The target is a bacterial DUF1425 domain-containing protein.

Target sequence: MKSVTVAFFALLLIFGCADKMSVKVVDNSIEGDIKVLSVNERIQEGGDLKEIQLHGENQTDAYIKLRYRVEWKDKDGFSVESLQSSWRELPVYKNADFNIRLIAPSPKAVKYMIFINK

Starting minibinder sequence: DEEREMYKRTKRLMRETSKERAEKYGGNFDQFKTHAIFNRRLRAKRKELGLSDEEFYYLLNFFQVLLAEYGDDNPELILDELDRLIQ

Predicted starting complex, target first:
Amino acid sequence: MKSVTVAFFALLLIFGCADKMSVKVVDNSIEGDIKVLSVNERIQEGGDLKEIQLHGENQTDAYIKLRYRVEWKDKDGFSVESLQSSWRELPVYKNADFNIRLIAPSPKAVKYMIFINK
Amino acid sequence: DEEREMYKRTKRLMRETSKERAEKYGGNFDQFKTHAIFNRRLRAKRKELGLSDEEFYYLLNFFQVLLAEYGDDNPELILDELDRLIQ
Repeated sequence: MKSVTVAFFALLLIFGCADKMSVKVVDNSIEGDIKVLSVNERIQEGGDLKEIQLHGENQTDAYIKLRYRVEWKDKDGFSVESLQSSWRELPVYKNADFNIRLIAPSPKAVKYMIFINK
Repeated sequence: DEEREMYKRTKRLMRETSKERAEKYGGNFDQFKTHAIFNRRLRAKRKELGLSDEEFYYLLNFFQVLLAEYGDDNPELILDELDRLIQ
């Protein structure tokens, strides 16, 4: 029986981590109450700032006052200070969709994590 | 303090950009386009206003937060909040 080299496992782990750095996070307290339908990114027209639109839906028959904030990060994963790190409220009517619209605080802010709870 | 003086120097540009967009497009005021226009206008006036890189991007981020809080259908709230912050 031939053994598989450790190098193959290490290579697979490296490939698996790269795309997770822009992960959106929904707090467990709101799990099942909302659904994130899409997150779209582009560079601002005529500029150098990343624009983000998170599209979601309130999946319940009840009014939800969502709270959200975003942590922006540079290409190396270091936090980029911004006014967007504070919690903001977003009221969402029963069974309605919603959008969270974000614009990077500076050109070095290229990664992000969105936190949503209630 | 220095942040309040930055707001004073740029508040008129923020108001004009928000008001113009709201008047031209009614209640369907596009936050992304409004911010992009403000970015271009502030950049064009950057030397006149004496803005460092740090101050320039701070004001862009501040305007984004105002647009997110008040901006889609209520440009008057942006104007009111600017007045409150400058006090």

All structures and binding outcomes here are computed predictions, and none has been measured in an experiment.

For the mutant with Q31->P and N39->L, both in the binder's second helix, predicted affinity falls sharply relative to the parent sequence, which for now is the starting design. In the parent, Q31 only grazes the target's R101, while N39 hydrogen bonds to the target's Q44. The mutant cannot be placed on the target with confidence. Proline can disrupt a helix and leucine cannot make the side-chain hydrogen bond, so either could be responsible.

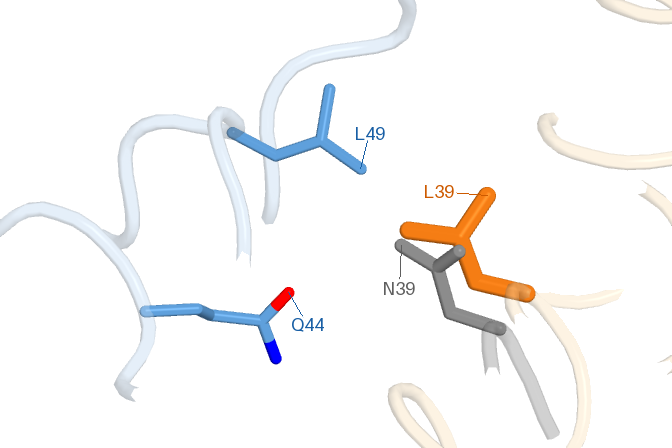
N39->L near target Q44 and L49, with the old side chain in gray, the new one in orange and target residues in blue. The close-ups each come from a single predicted structure, whose polar contacts are dashed; some don't hold up in repeat predictions, and the text doesn't count them.

Carrying Q31->W and H35->W, the design is predicted to be a weaker binder than the parent. W31 lies against target R101 and I103. W35 keeps the histidine's contact with target I103 and reaches L49, but gives up the hydrogen bond to Q44. The binder's Q64 gains a bond to the backbone of target I103, yet its A36 and N39 lose hold of Q44 and its F32 leaves target Q53. The added bulk seems a poor trade for the contacts around Q44.

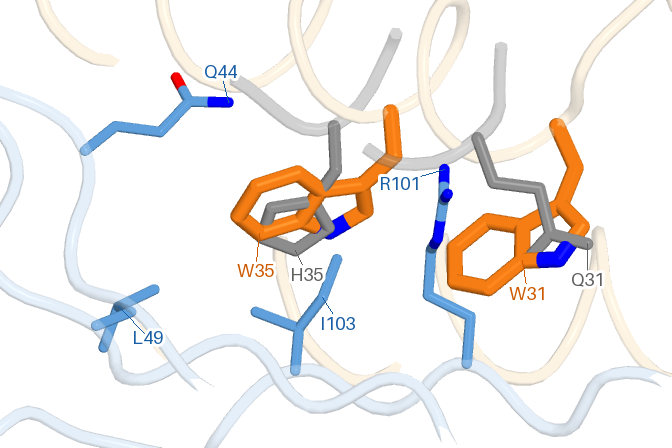
H35->W and Q31->W, with target Q44, L49, R101 and I103.

With Q64->M, in the third helix, the modelled strength of binding shrinks greatly. The binder's Q64 hydrogen bonds to target Q84 and the backbone of R101, and rests against Q84 and I103. Methionine keeps only the I103 contact, and the binder's F32 shifts from target E51 and Q53 toward L102. The two side chains are similar in size, so the loss of glutamine's polar amide is the likely cause.

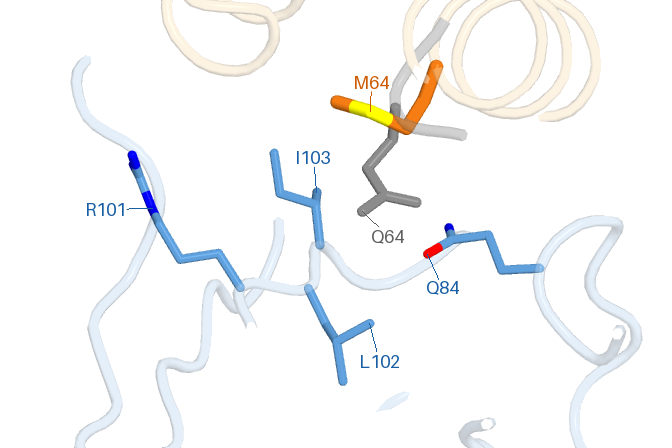
Q64->M, with target Q84, R101, L102 and I103.

For N39->L alone, predicted affinity drops far below the parent's. Where asparagine hydrogen bonded to target Q44, the leucine mutant has no reliable bound arrangement. This substitution is therefore damaging even without the proline at 31, probably because a hydrocarbon side chain cannot satisfy a polar partner.

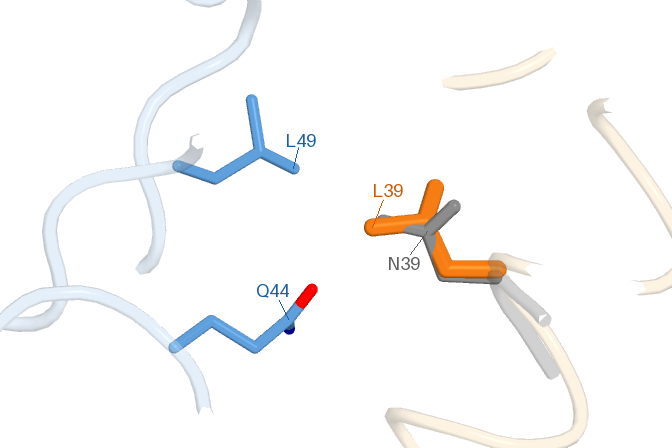
N39->L laid onto the earlier design's pose, with target Q44 and L49.

Carrying T10->V, in the first helix, the design is predicted to bind more strongly than the parent. Neither threonine nor valine makes a lasting contact with the target, so the contacts do not explain the gain. Swapping a hydroxyl for a methyl group may help the binder's own helices pack. This mutant becomes the parent sequence.

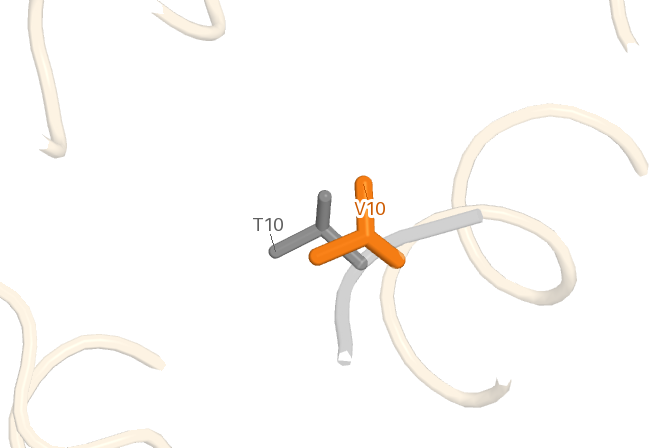
T10->V, with no target residue close enough to be drawn.

With N39->L on this new parent, computed binding strength shrinks dramatically. The asparagine was still bonded to target Q44, and replacing it again leaves the binder's placement uncertain. V10 does not make up for the loss.

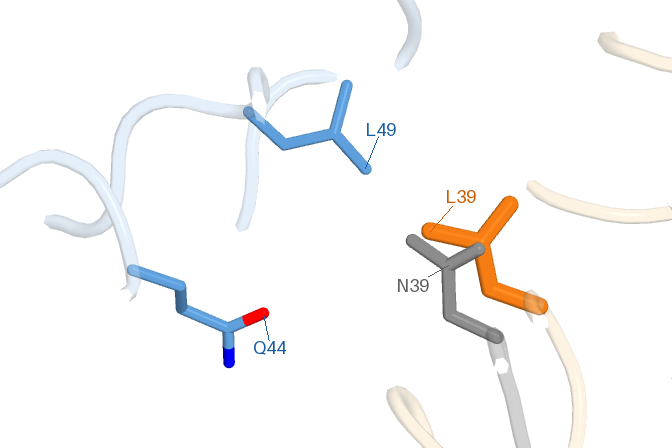
N39->L, with target Q44 and L49.

For A68->S, in the third helix, predicted affinity stays about level. The binder's alanine only brushes the target's Y68, whereas serine hydrogen bonds to it. A bond at the edge of an interface may simply replace one with water, which could explain the lack of benefit. The parent keeps its alanine.

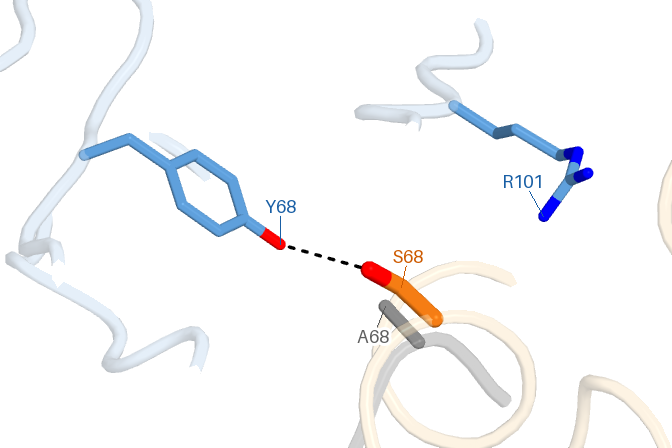
The binder's A68->S, with target Y68 and R101.

Carrying Q64->R, the design is expected to be a much weaker binder than the parent. The glutamine bonded to target Q84 and sat against Q84 and I103, while the arginine mutant yields no dependable complex. Arginine can donate hydrogen bonds, but it is longer and brings a positive charge near target R101. Together with the methionine result, this suggests that the site needs both the size and the neutral polarity of glutamine.

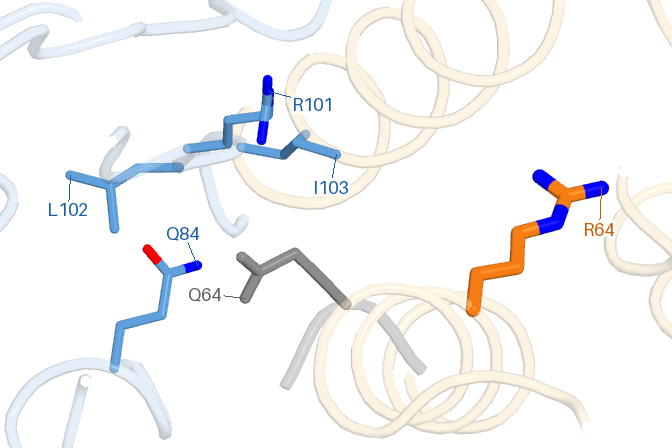
Q64->R laid onto the earlier design's pose, with target Q84, R101, L102 and I103.

With N39->P and Y58->I, the predicted strength of binding shrinks severely. The binder loses the asparagine that bonds to target Q44 and, in its third helix, the ring that lies against target L83. The mutant's position on the target is unresolved. Proline, like leucine, lacks the amide that seems to matter at 39, and it may also bend the helix, so we learn little about I58 itself.

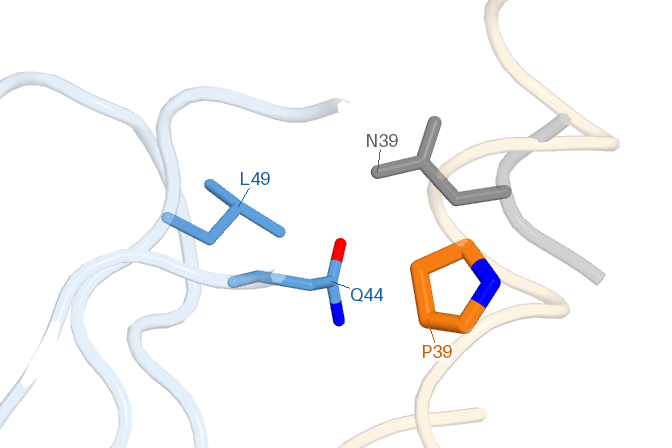
N39->P laid onto the earlier design's pose, with target Q44 and L49.

For Y57->I, modelled affinity falls steeply. This third-helix tyrosine rests on S106 and P107 in a target loop, and with isoleucine no convincing bound structure emerges. Aromatic rings pack well against proline, and a shorter, branched side chain probably cannot cover the same surface.

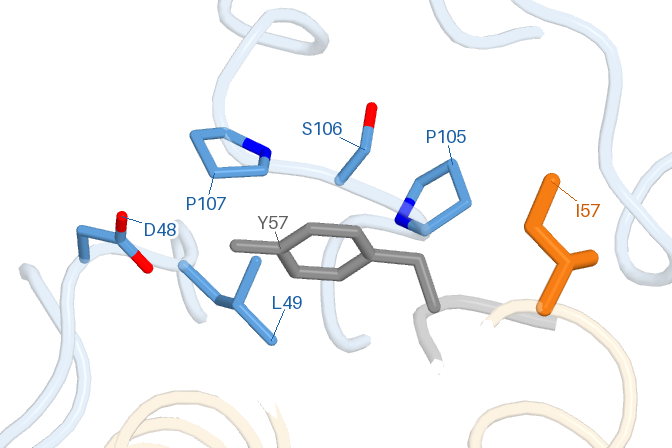
Y57->I laid onto the earlier design's pose, with target D48, L49, P105, S106 and P107.

Carrying F32->Y and A36->E, both in the second helix, the design is predicted to bind far more weakly than the parent. The binder's F32 spans target E51, Q53, R101 and I103. Tyrosine keeps R101 and I103 and bonds to the R101 backbone, but loses E51 and Q53, while the binder's Q31 slips off R101. E36 still touches target Q44, as alanine did, but also presses against the negatively charged E45. Charge repulsion, the altered ring contacts or both could account for the result.

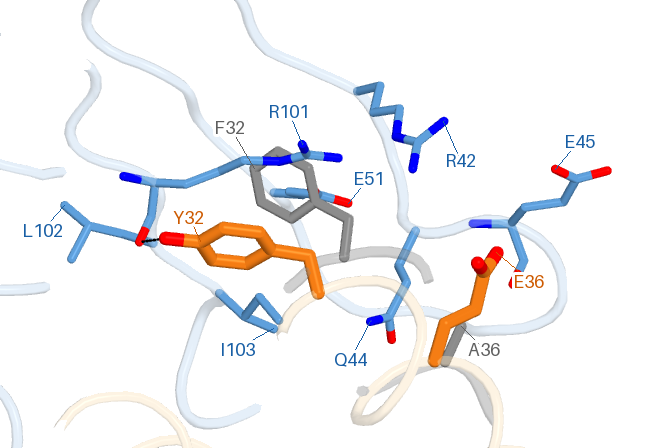
F32->Y and A36->E, with target residues including Q44, E45, E51, R101 and I103.

With A36->L and Q64->R, computed binding strength shrinks by a wide margin. In the parent, A36 fits against target Q44 and Q64 engages target Q84 and I103. The mutant has no trustworthy placement. Leucine might crowd Q44, but R64 already causes a large predicted loss alone, so the effect of L36 is unknown.

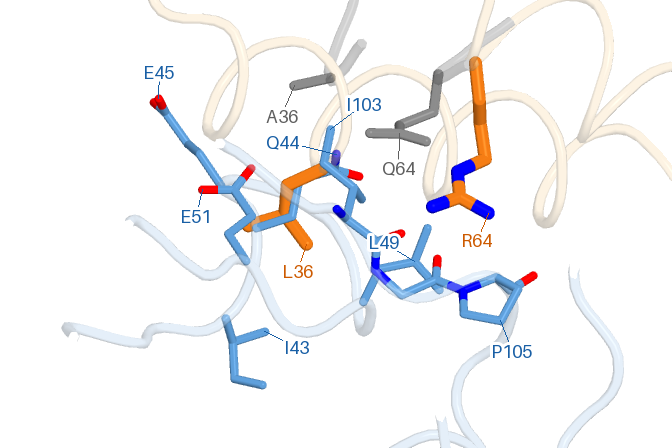
Q64->R and A36->L laid onto the earlier design's pose, with target residues including Q44, E45, L49 and I103.

For L60->A, in the third helix, predicted affinity falls a long way. The leucine makes only glancing contact with target L49, yet the alanine mutant cannot be docked with any certainty. That contact seems too slight to explain the loss. L60 may instead support the binder's own fold, holding neighbors such as Y57 and N61 in place.

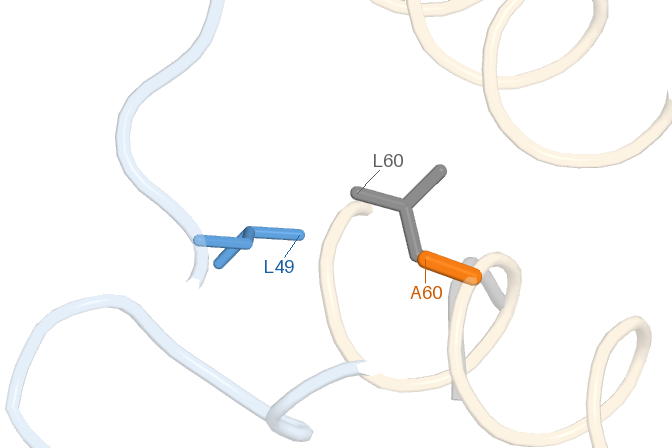
L60->A, with target L49.

Carrying F32->A and R43->Y, the design is modelled as a much weaker binder than the parent, with no well-defined complex. Alanine removes the ring that covered target E51, Q53, R101 and I103. The binder's R43, also in the second helix, formed a salt bridge with target D48 in the starting design but hardly reaches it in this parent. The missing ring is thus the likelier cause, though the two substitutions are not separated.

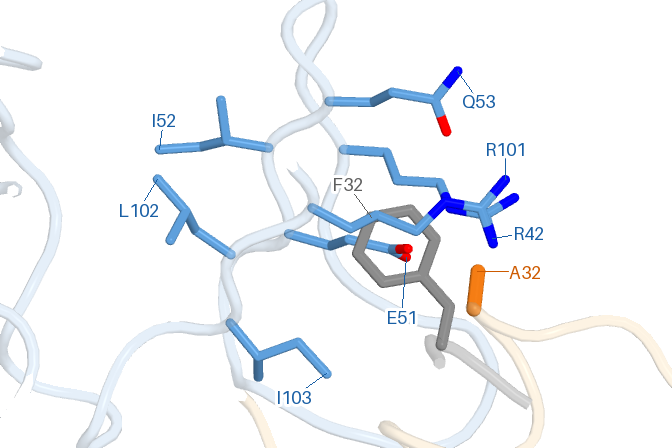
F32->A, with target residues including E51, Q53, R101 and I103.

With F32->Y and H35->F, the expected strength of binding shrinks markedly. Y32 again bonds to the backbone of target R101 while leaving E51 and Q53. F35 touches target Q44, L49 and I103, but cannot make histidine's hydrogen bond to Q44. The binder's Y57 picks up target D48, while its Q31 loses R101 and its A36 and N39 lose Q44. This echoes the W35 mutant and suggests that histidine helps organize the contacts around Q44, although neither mutant changes position 35 alone.

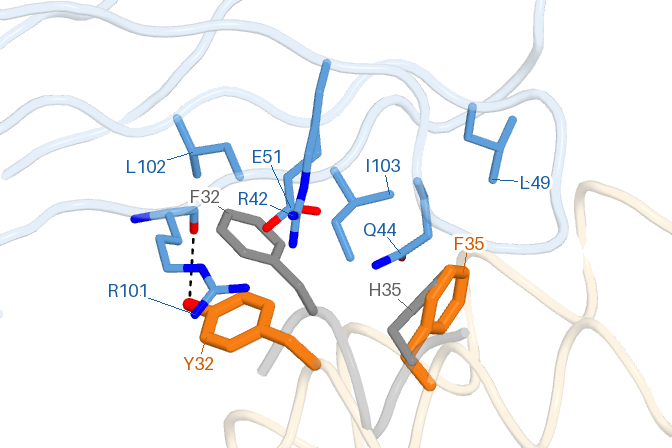
F32->Y and H35->F, with target residues including Q44, L49, E51, R101 and I103.

For F32->Q with E69->D, predicted affinity falls heavily. Q32 keeps the phenylalanine's contacts with target E51, R101 and I103, loses Q53, and bonds to the backbone of I52 and L102. In the third helix, D69 forms a salt bridge with target R88, which glutamate scarcely touched. The new polar contacts apparently do not replace a broad nonpolar ring, though either substitution could contribute to the loss.

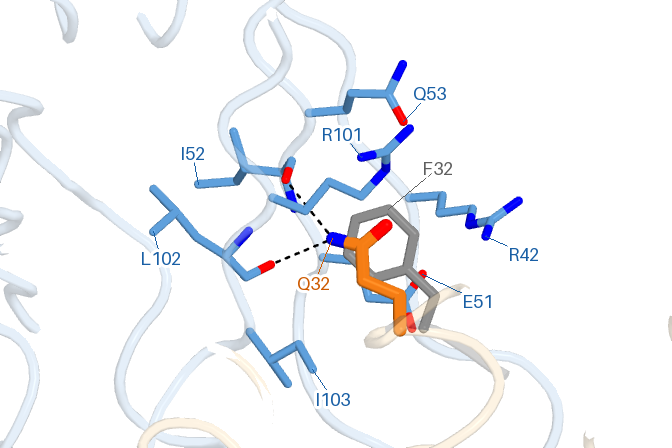
F32->Q, with target residues including E51, I52, Q53, R101, L102 and I103.

Carrying Y25->M and E69->K, the design is predicted to be a stronger binder than the parent. Position 25, in the first helix, has no steady target contact before or after, and K69 gives up glutamate's faint contact with target R88. These contacts do not explain the improvement, which may come from packing or charge balance within the binder. Neither substitution can be credited alone, and both pass into the new parent sequence.

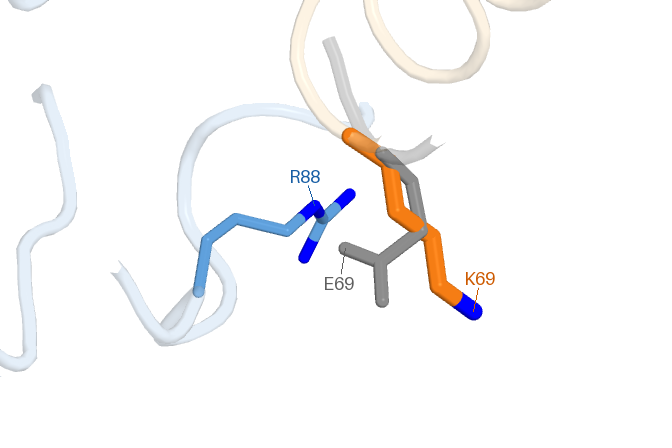
E69->K, with target R88.

With G27->D, in the loop between the first two helices, modelled binding strength shrinks substantially. Neither residue has a persistent contact with the target, so the cause is probably indirect. Glycine allows backbone angles that other residues resist, and the loop may need them to position the second helix. The parent keeps its glycine.

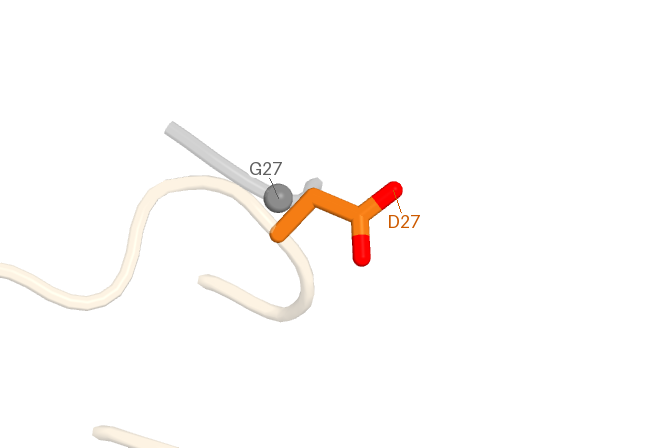
G27->D, with no target residue close enough to be drawn.

The best design overall carries T10->V, Y25->M and E69->K. It is predicted to bind far better than the starting design, with a confidently modelled interface, even though none of its new side chains steadily touches the target.

Final sequence: DEEREMYKRVKRLMRETSKERAEKMGGNFDQFKTHAIFNRRLRAKRKELGLSDEEFYYLLNFFQVLLAKYGDDNPELILDELDRLIQ

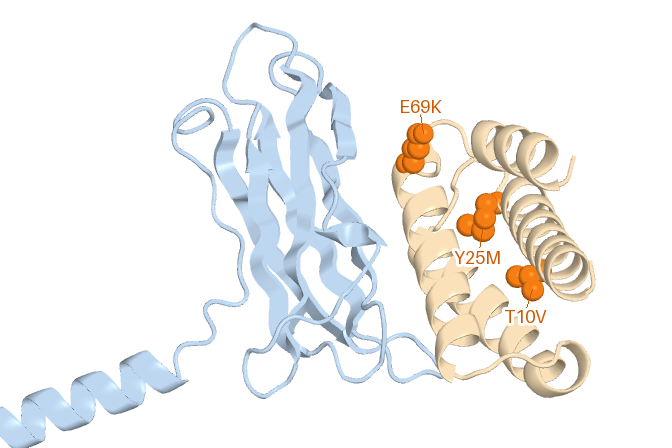
The whole final complex, with the target in pale blue, the binder in pale orange and the side chains that differ from the start as orange spheres.

The predictions favor a binder that presents two helices to this target, mixing well-fitted rings with neutral hydrogen-bonding groups. On the second helix, they favor N39 and, less certainly, H35 as partners for target Q44, with a small A36 alongside. Phenylalanine looks best at 32, across target E51, Q53, R101 and I103, although it was only ever replaced alongside another substitution.

On the third helix, the predictions favor a ring at 57 against target S106 and P107, and glutamine at 64 to bond with target Q84 and the R101 backbone. The binder's Y58, N61, F62 and V65 gather around target L83, with N61 bonding to its backbone, and the binder's D72 forms a salt bridge with target R101. None of those five was tested alone.

The predictions argue against nonpolar replacements at 39 or 64, arginine at 64, trimming Y57 or L60, and aspartate in place of G27. More tentatively, they disfavor nonpolar bulk at 35 and negative charge at 36, beside target E45. An extra hydrogen bond or salt bridge does not reliably raise predicted affinity here, and the computed gains come from keeping the central contacts while changing residues outside them.